# Mutating a minibinder against a Schlesneria HPr protein

The target is an HPr family phosphocarrier protein from Schlesneria.

Target sequence: MSEPTVHRRKVTVVNEQGLHFRPCQLIALAVQQHQSSMIITRGSTRADAKSLLELLALAAEQGTDLELEASGPDAVDVLSEVSELFSRGFQTPNQSH

Starting binder: SNLEFFKSPEEYFRFLLRHVRELIREAKRRGDPEMIEVVIKSVEKDLDPEQRKVFEKFVERVMREQ

Folding the sequences together gives this model.
Amino acid sequence: MSEPTVHRRKVTVVNEQGLHFRPCQLIALAVQQHQSSMIITRGSTRADAKSLLELLALAAEQGTDLELEASGPDAVDVLSEVSELFSRGFQTPNQSH
Amino acid sequence: SNLEFFKSPEEYFRFLLRHVRELIREAKRRGDPEMIEVVIKSVEKDLDPEQRKVFEKFVERVMREQ
């Protein structure tokens, strides 16, 4: 029996409005579609990335540094997906076909 | 995909209101009324003035449900 590997990555909030409703919704949706769990941390405050309420409570403004921690069978994939959302400032280039 | 498709701005607004209702209920269950203000402020960033008036009345109604 082995401990699950925790994958970590630092991201920065680059969008002007910060982690308001839509960015948090996009994060929660992305994580909910994976089998892994993710915790997002701002300083000493931790948020379950599947919980929209906890993400909103981070109150992360533009320029805020956050840490992503994912574990589970697709942790690397969900880290990459969420990191990409942060890097694009939560602007979706095309949601469908 | 179909799950990510929103057919109209009115459907998105209704979807947003349902989420806000559940978020307020969750904040009350956690005993953290300050989260309610965070939720409201975050949503208002997505609303135009007409939608905001509707939203404010909706929030007042939800707050009285207890």

Every structure and binding outcome here is computed, not measured.

## Candidate 1

Suppose N2->P, H19->Q and A27->V were present: would the starting design become a poorer binder? No, it is predicted to become a far better one.

The starting design has no reliable placement on the target, but this candidate does. P2, in helix 1, rests against target L29. In helix 2, Q19 hydrogen-bonds to target Q25 and V27 meets target L53. Nonpolar side chains thus face leucines and an amide faces an amide, although no single mutation can take the credit. This candidate becomes the template, the best design so far, on which the next mutations are made.

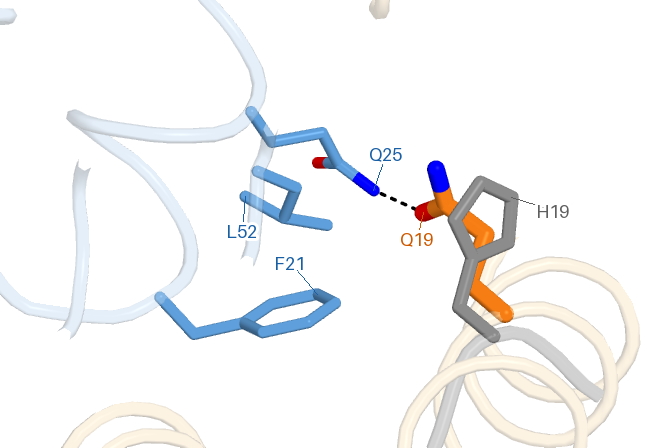
Binder H19->Q near target F21, Q25 and L52, with the old side chain gray, the new one orange and target residues blue. In every panel, a dashed line is a polar contact in that particular model; the discussion ignores those that don't recur across predictions.

## Candidate 2

How does predicted affinity change with R30->N and V43->I? It falls sharply, so the template stays.

In the template, R30 of helix 2 lies against target L53, and V43 of helix 3 touches target F21. The candidate cannot be placed with confidence. Asparagine may be too short to reach the leucine, or isoleucine may crowd the aromatic ring.

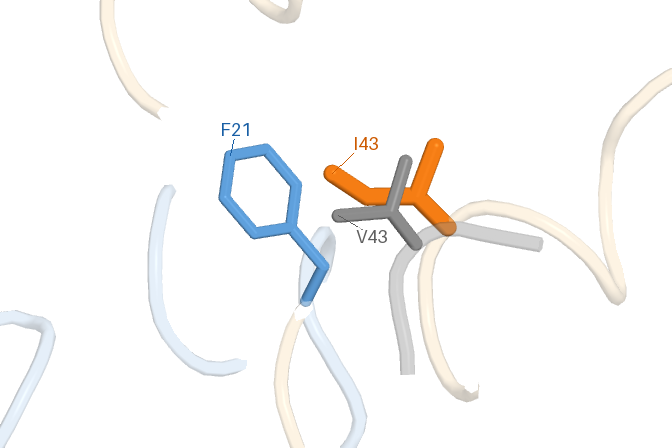
V43->I beside target F21, with the variant laid onto the template's pose.

## Candidate 3

Is the pair E4->D and K7->N beneficial, detrimental or neutral? Beneficial, according to the prediction, and both mutations enter the template.

E4 in helix 1 only grazes target T92 and N94, and the shorter D4 makes no lasting contact. Position 7 makes none before or after, while binder L3 loses touch with target R22. These contacts do not explain the gain.

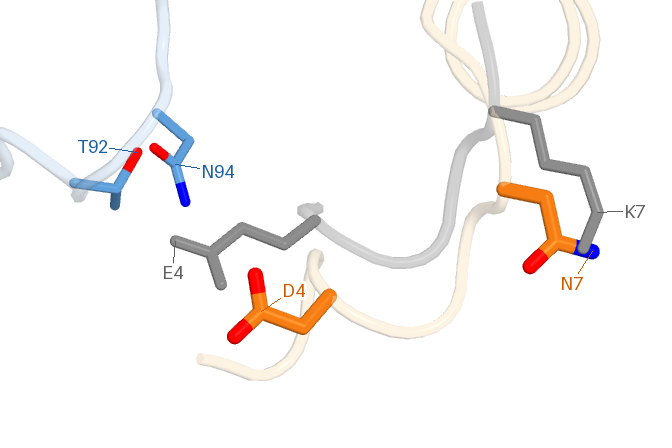
E4->D and K7->N, shown with target T92 and N94.

## Candidate 4

Do F5->L and L16->F raise, lower or preserve predicted binding? They lower it, and neither is kept.

Position 5 in helix 1 still touches target Q33, and position 16 in helix 2 still touches target F21. Binder L3 and F15 even gain contacts, with target T92 and L29 respectively. A rigid ring at 16 might fit F21 less well than leucine, but the contacts give no clear cause.

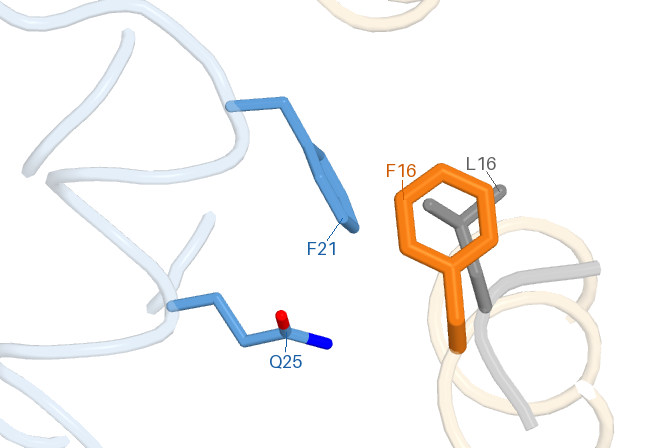
L16->F near target F21 and Q25.

## Candidate 5

Imagine a binder that differs from the template only by S1->N and F15->L: how would its affinity compare? It is predicted to be lower, so the template is unchanged.

The terminal S1 brushes target L26 and T92, and F15 in helix 2 brushes target Q25. Neither replacement keeps those light contacts. Binder Y12 also stops nestling against target Q25, and binder D46 against target R22. Marginal residues may help position their more engaged neighbors.

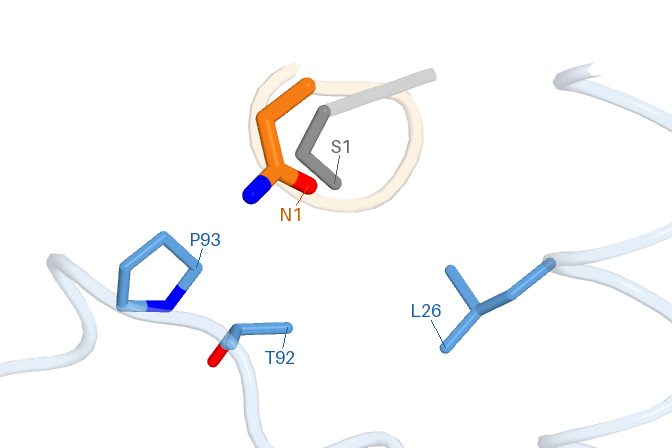
S1->N with target L26, T92 and P93.

## Candidate 6

Suppose the binder carried V20->D, S42->M and K45->H: would it be a poorer binder? Yes, a far poorer one in the prediction, and the mutations are dropped.

In the template, V20 of helix 2 touches target F21. In helix 3, S42 fits against target H20 and F21, while K45 lies along target Q17 and H20; they hydrogen-bond to the backbones of F21 and Q17 respectively. The candidate has no dependable pose. A charge beside the ring, extra bulk at 42 or a shorter reach at 45 could each be responsible.

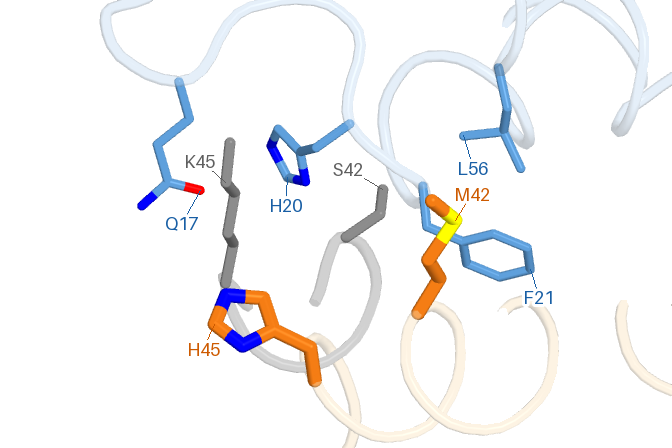
S42->M and K45->H among target Q17, H20, F21 and L56.

## Candidate 7

What happens to predicted affinity with F15->L and V43->R? It drops steeply, and the template stands.

The mutations replace a ring that skims target Q25 and a valine that sits against target F21, and the binding position becomes uncertain. Both isoleucine and arginine are larger than valine, so space at 43 may be tight, though neither is tested alone.

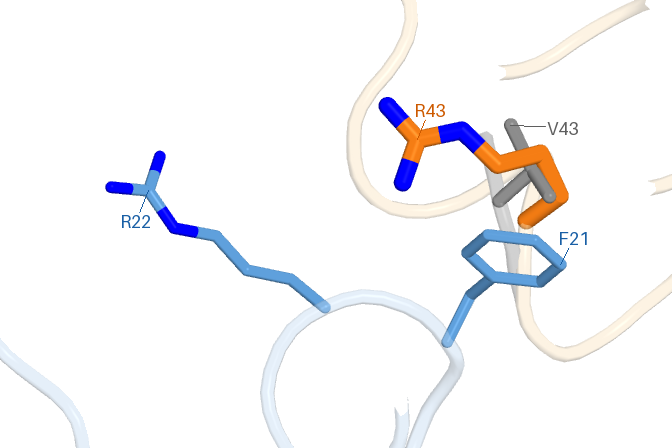
V43->R near target F21 and R22.

## Candidate 8

Which label fits F5->H, P9->Q, R30->V and M35->I: beneficial, detrimental or neutral? Strongly detrimental, as modelled, so none is carried forward.

All the original residues touch the target: F5 at Q33, P9 at H97, R30 at L53, and M35 at L56 and A57. No trustworthy pose remains. In helix 3, the flexible M35 may follow the nonpolar surface better than branched isoleucine can, but the blame cannot be assigned.

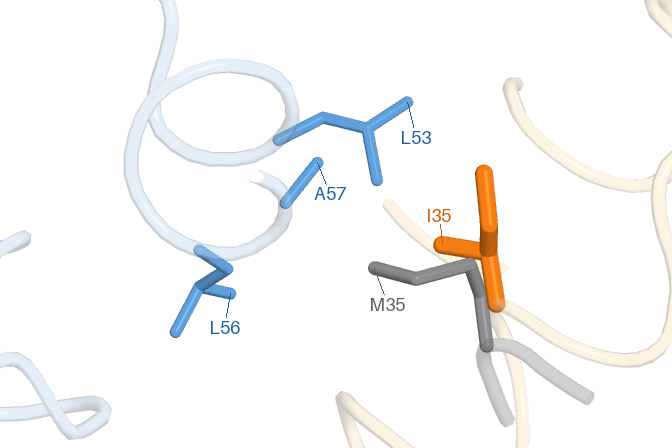
M35->I facing target L53, L56 and A57.

## Candidate 9

Is predicted binding raised, lowered or preserved by L3->Y, P9->N, Y12->F and L16->F? It is lowered greatly, and the template is retained.

Before the mutations, binder L3 meets target L26, P9 meets target H97 and L16 meets target F21, while Y12 in helix 2 hydrogen-bonds to target Q25. Afterward, the model cannot settle on a placement. Removing the Y12 hydroxyl is one plausible cause; adding a hydroxyl at 3, near a target leucine, is another.

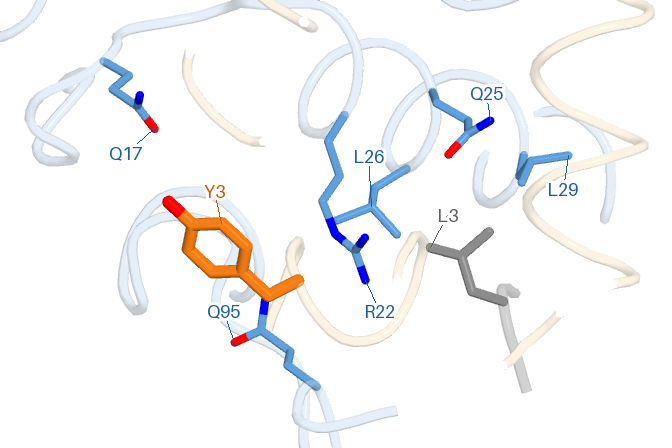
L3->Y, laid onto the template's pose, near target R22, Q25, L26 and L29.

## Candidate 10

How would a version with just Y12->F and F15->L compare with the template? Its computed affinity is much lower, and it is set aside.

The binder shifts on the target. F12, lacking a hydroxyl, gives up the hydrogen bond to target Q25 and leans on target R22, while L15 only skims target Q25 and L29. Binder D46 gains a hydrogen bond to the target R22 backbone, evidently too little to compensate. Y12 may anchor the pose, although F15->L also appears in other losing candidates.

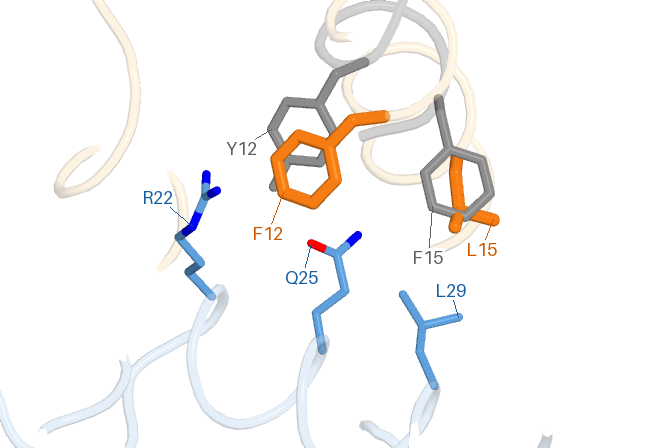
Y12->F and F15->L with target R22, Q25 and L29.

## Candidate 11

Suppose L3->F, E11->A, G31->K and E34->K were introduced: would binding suffer? No, it is predicted to improve, and all four join the template.

In helix 1, L3 reaches target L26, whereas F3 spans both L26 and L29. A broad nonpolar ring plausibly suits these leucines, without the polar tip of the tyrosine tried earlier. Positions 11, 31 and 34 have no persistent target contact before or after, but their mutations make the binder more positive and could also contribute.

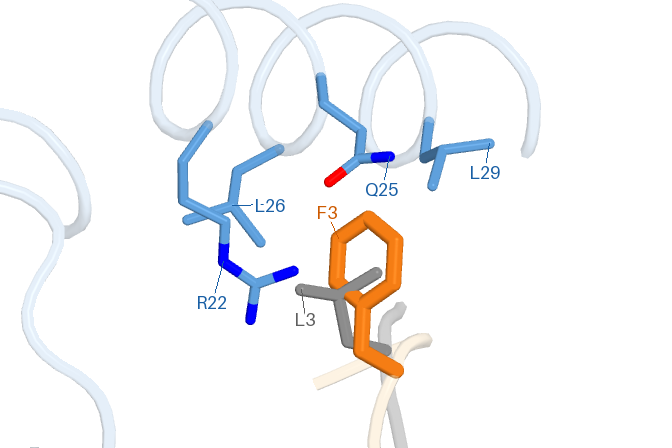
L3->F alongside target R22, Q25, L26 and L29.

## Candidate 12

What change in predicted affinity follows V20->A and L47->V? A large fall, leaving the template as it is.

V20 touches target F21, while L47, in the loop after helix 3, has no stable target contact. With both side chains shortened, no convincing pose emerges. The cause could be less contact with F21, looser packing within the binder, or both.

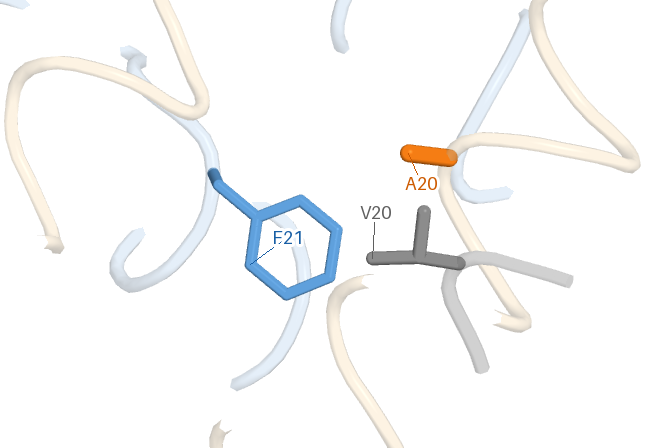
V20->A beside target F21.

## Candidate 13

Would you call D48->N and R61->E beneficial, detrimental or neutral? Neutral in the prediction, so the template is not replaced.

Neither loop position 48 nor position 61 in helix 4 engages the target, before or after. That probably explains why removing one charge and reversing another matters so little.

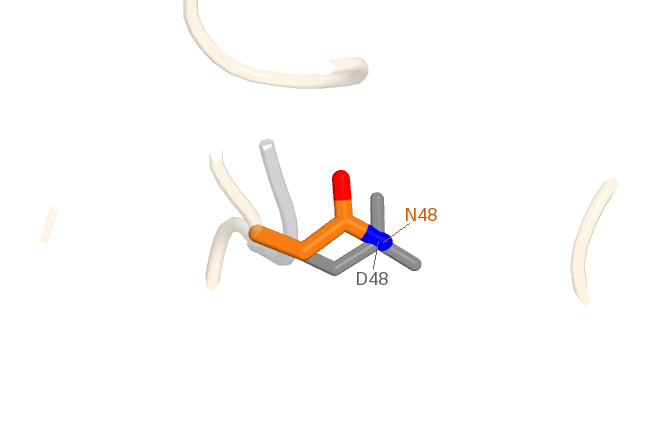
D48->N, with no target residue close enough to be drawn.

## Candidate 14

Do L47->V and Q66->N raise, lower or preserve modelled binding? They lower it, and both are discarded.

Neither position holds a target contact, yet the interface changes. Binder Y12 no longer rests against target Q25, and the hydrogen bond to the target F21 backbone passes from binder S42 to D46. Binder V38 picks up target L56. Since both candidates with L47->V fare worse, L47 may support the nearby end of helix 3.

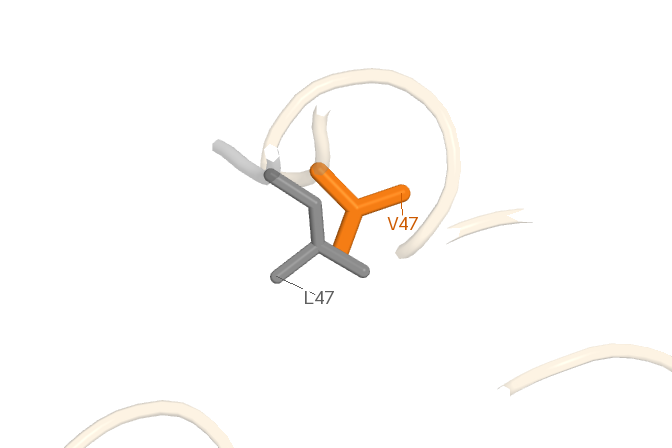
L47->V, with no target residue near enough to show.

## Candidate 15

Imagine the template with only F5->I and V20->A added: how would its affinity compare? It is predicted to be higher, and this becomes the template.

Position 5 now has no regular target contact with either side chain, and A20 merely grazes target F21, which V20 touched firmly. Elsewhere, binder F3 gains target A30 and F6 gains target R22, while binder E26 and R30 ease away from target L53. Helix 1 may be seating more closely. Alanine at 20 is evidently tolerated here, so the loss in candidate 12 may stem from L47->V or from that particular pairing.

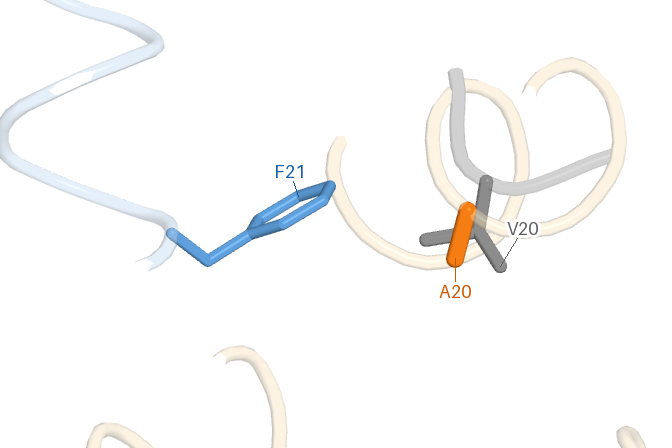
V20->A next to target F21.

## Candidate 16

Suppose P2->E, F6->L and L23->S were made: would the binder be poorer? Yes, far poorer by prediction, so the template holds.

In helix 1 of the template, P2 touches target L29 and Q33, and F6 covers target R22, Q25 and L26. In helix 2, L23 nestles among target F21, L52 and L53. The candidate has no credible placement, probably because charged, smaller or polar replacements weaken this largely nonpolar packing.

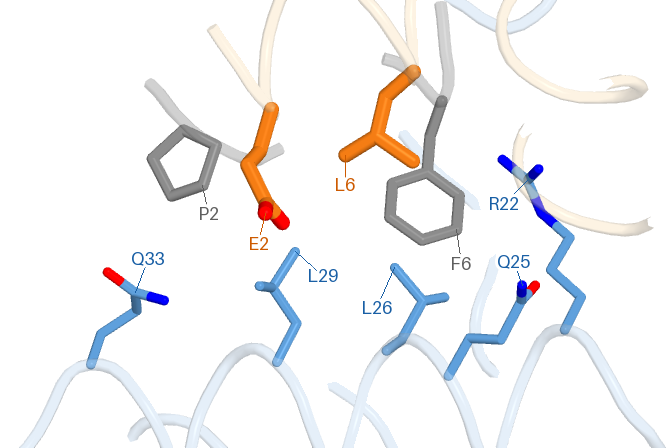
F6->L and P2->E, laid onto the template's pose, with target R22, Q25, L26, L29 and Q33.

## Candidate 17

How does predicted affinity respond to F6->L, Y12->W, R30->K and D46->E? It falls a long way, and none is adopted.

The mutations remove the F6 ring, the Y12 hydroxyl that bonds to target Q25, and R30's light touch on target L53. They also lengthen D46 in helix 3, which hydrogen-bonds to target H20 and the R22 backbone. The pose is no longer well defined. Even chemically similar replacements may upset such geometry, though their separate effects are unknown.

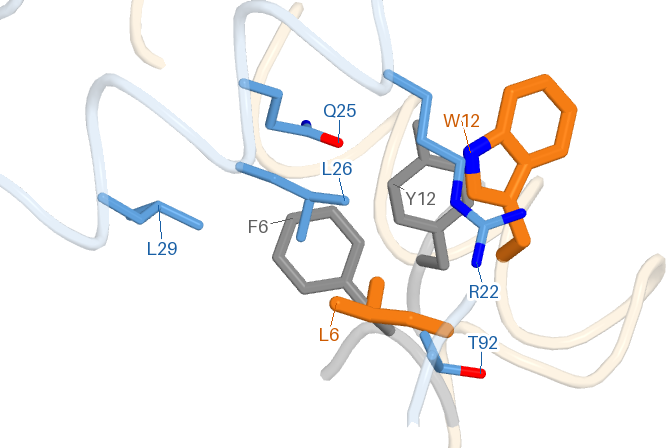
F6->L and Y12->W near target R22, Q25, L26, L29 and T92.

## What the target wants from a binder

The best design is candidate 15, which has a confidently modelled interface and is predicted to bind far better than the start. It carries N2->P, L3->F, E4->D, F5->I, K7->N, E11->A, H19->Q, V20->A, A27->V, G31->K and E34->K.

Final binder: SPFDIFNSPEAYFRFLLRQARELIREVKRRKDPKMIEVVIKSVEKDLDPEQRKVFEKFVERVMREQ

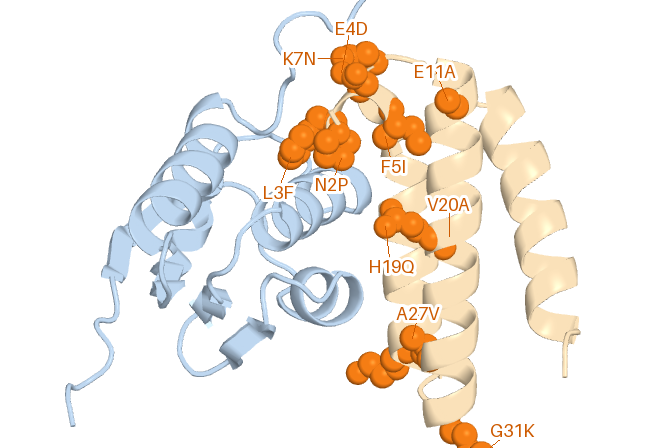
The final complex, with the target pale blue, the binder pale orange and side chains that differ from the start as orange spheres.

The predictions favor nonpolar cover for the target's exposed hydrophobic residues. Binder P2, F3 and F6 cover the patch around target L26 and L29, with rings at 3 and 6. Binder L16, L23 and V43 surround target F21 with aliphatic side chains, while L23, V27 and M35 cover target L52, L53, L56 and A57 between them.

They also favor well-placed polar partners: the hydroxyl of binder Y12 and the amide of Q19 for target Q25, and a small S42, long K45 and short acidic D46 for target Q17, H20, F21 and R22.

The modelled losses argue against larger side chains at binder positions 16, 42 and 43, charge at 20, polar residues at 2 and 23, removing the Y12 hydroxyl, and shrinking F6, F15 or L47. Because mutations always come in groups, each of these warnings remains an inference.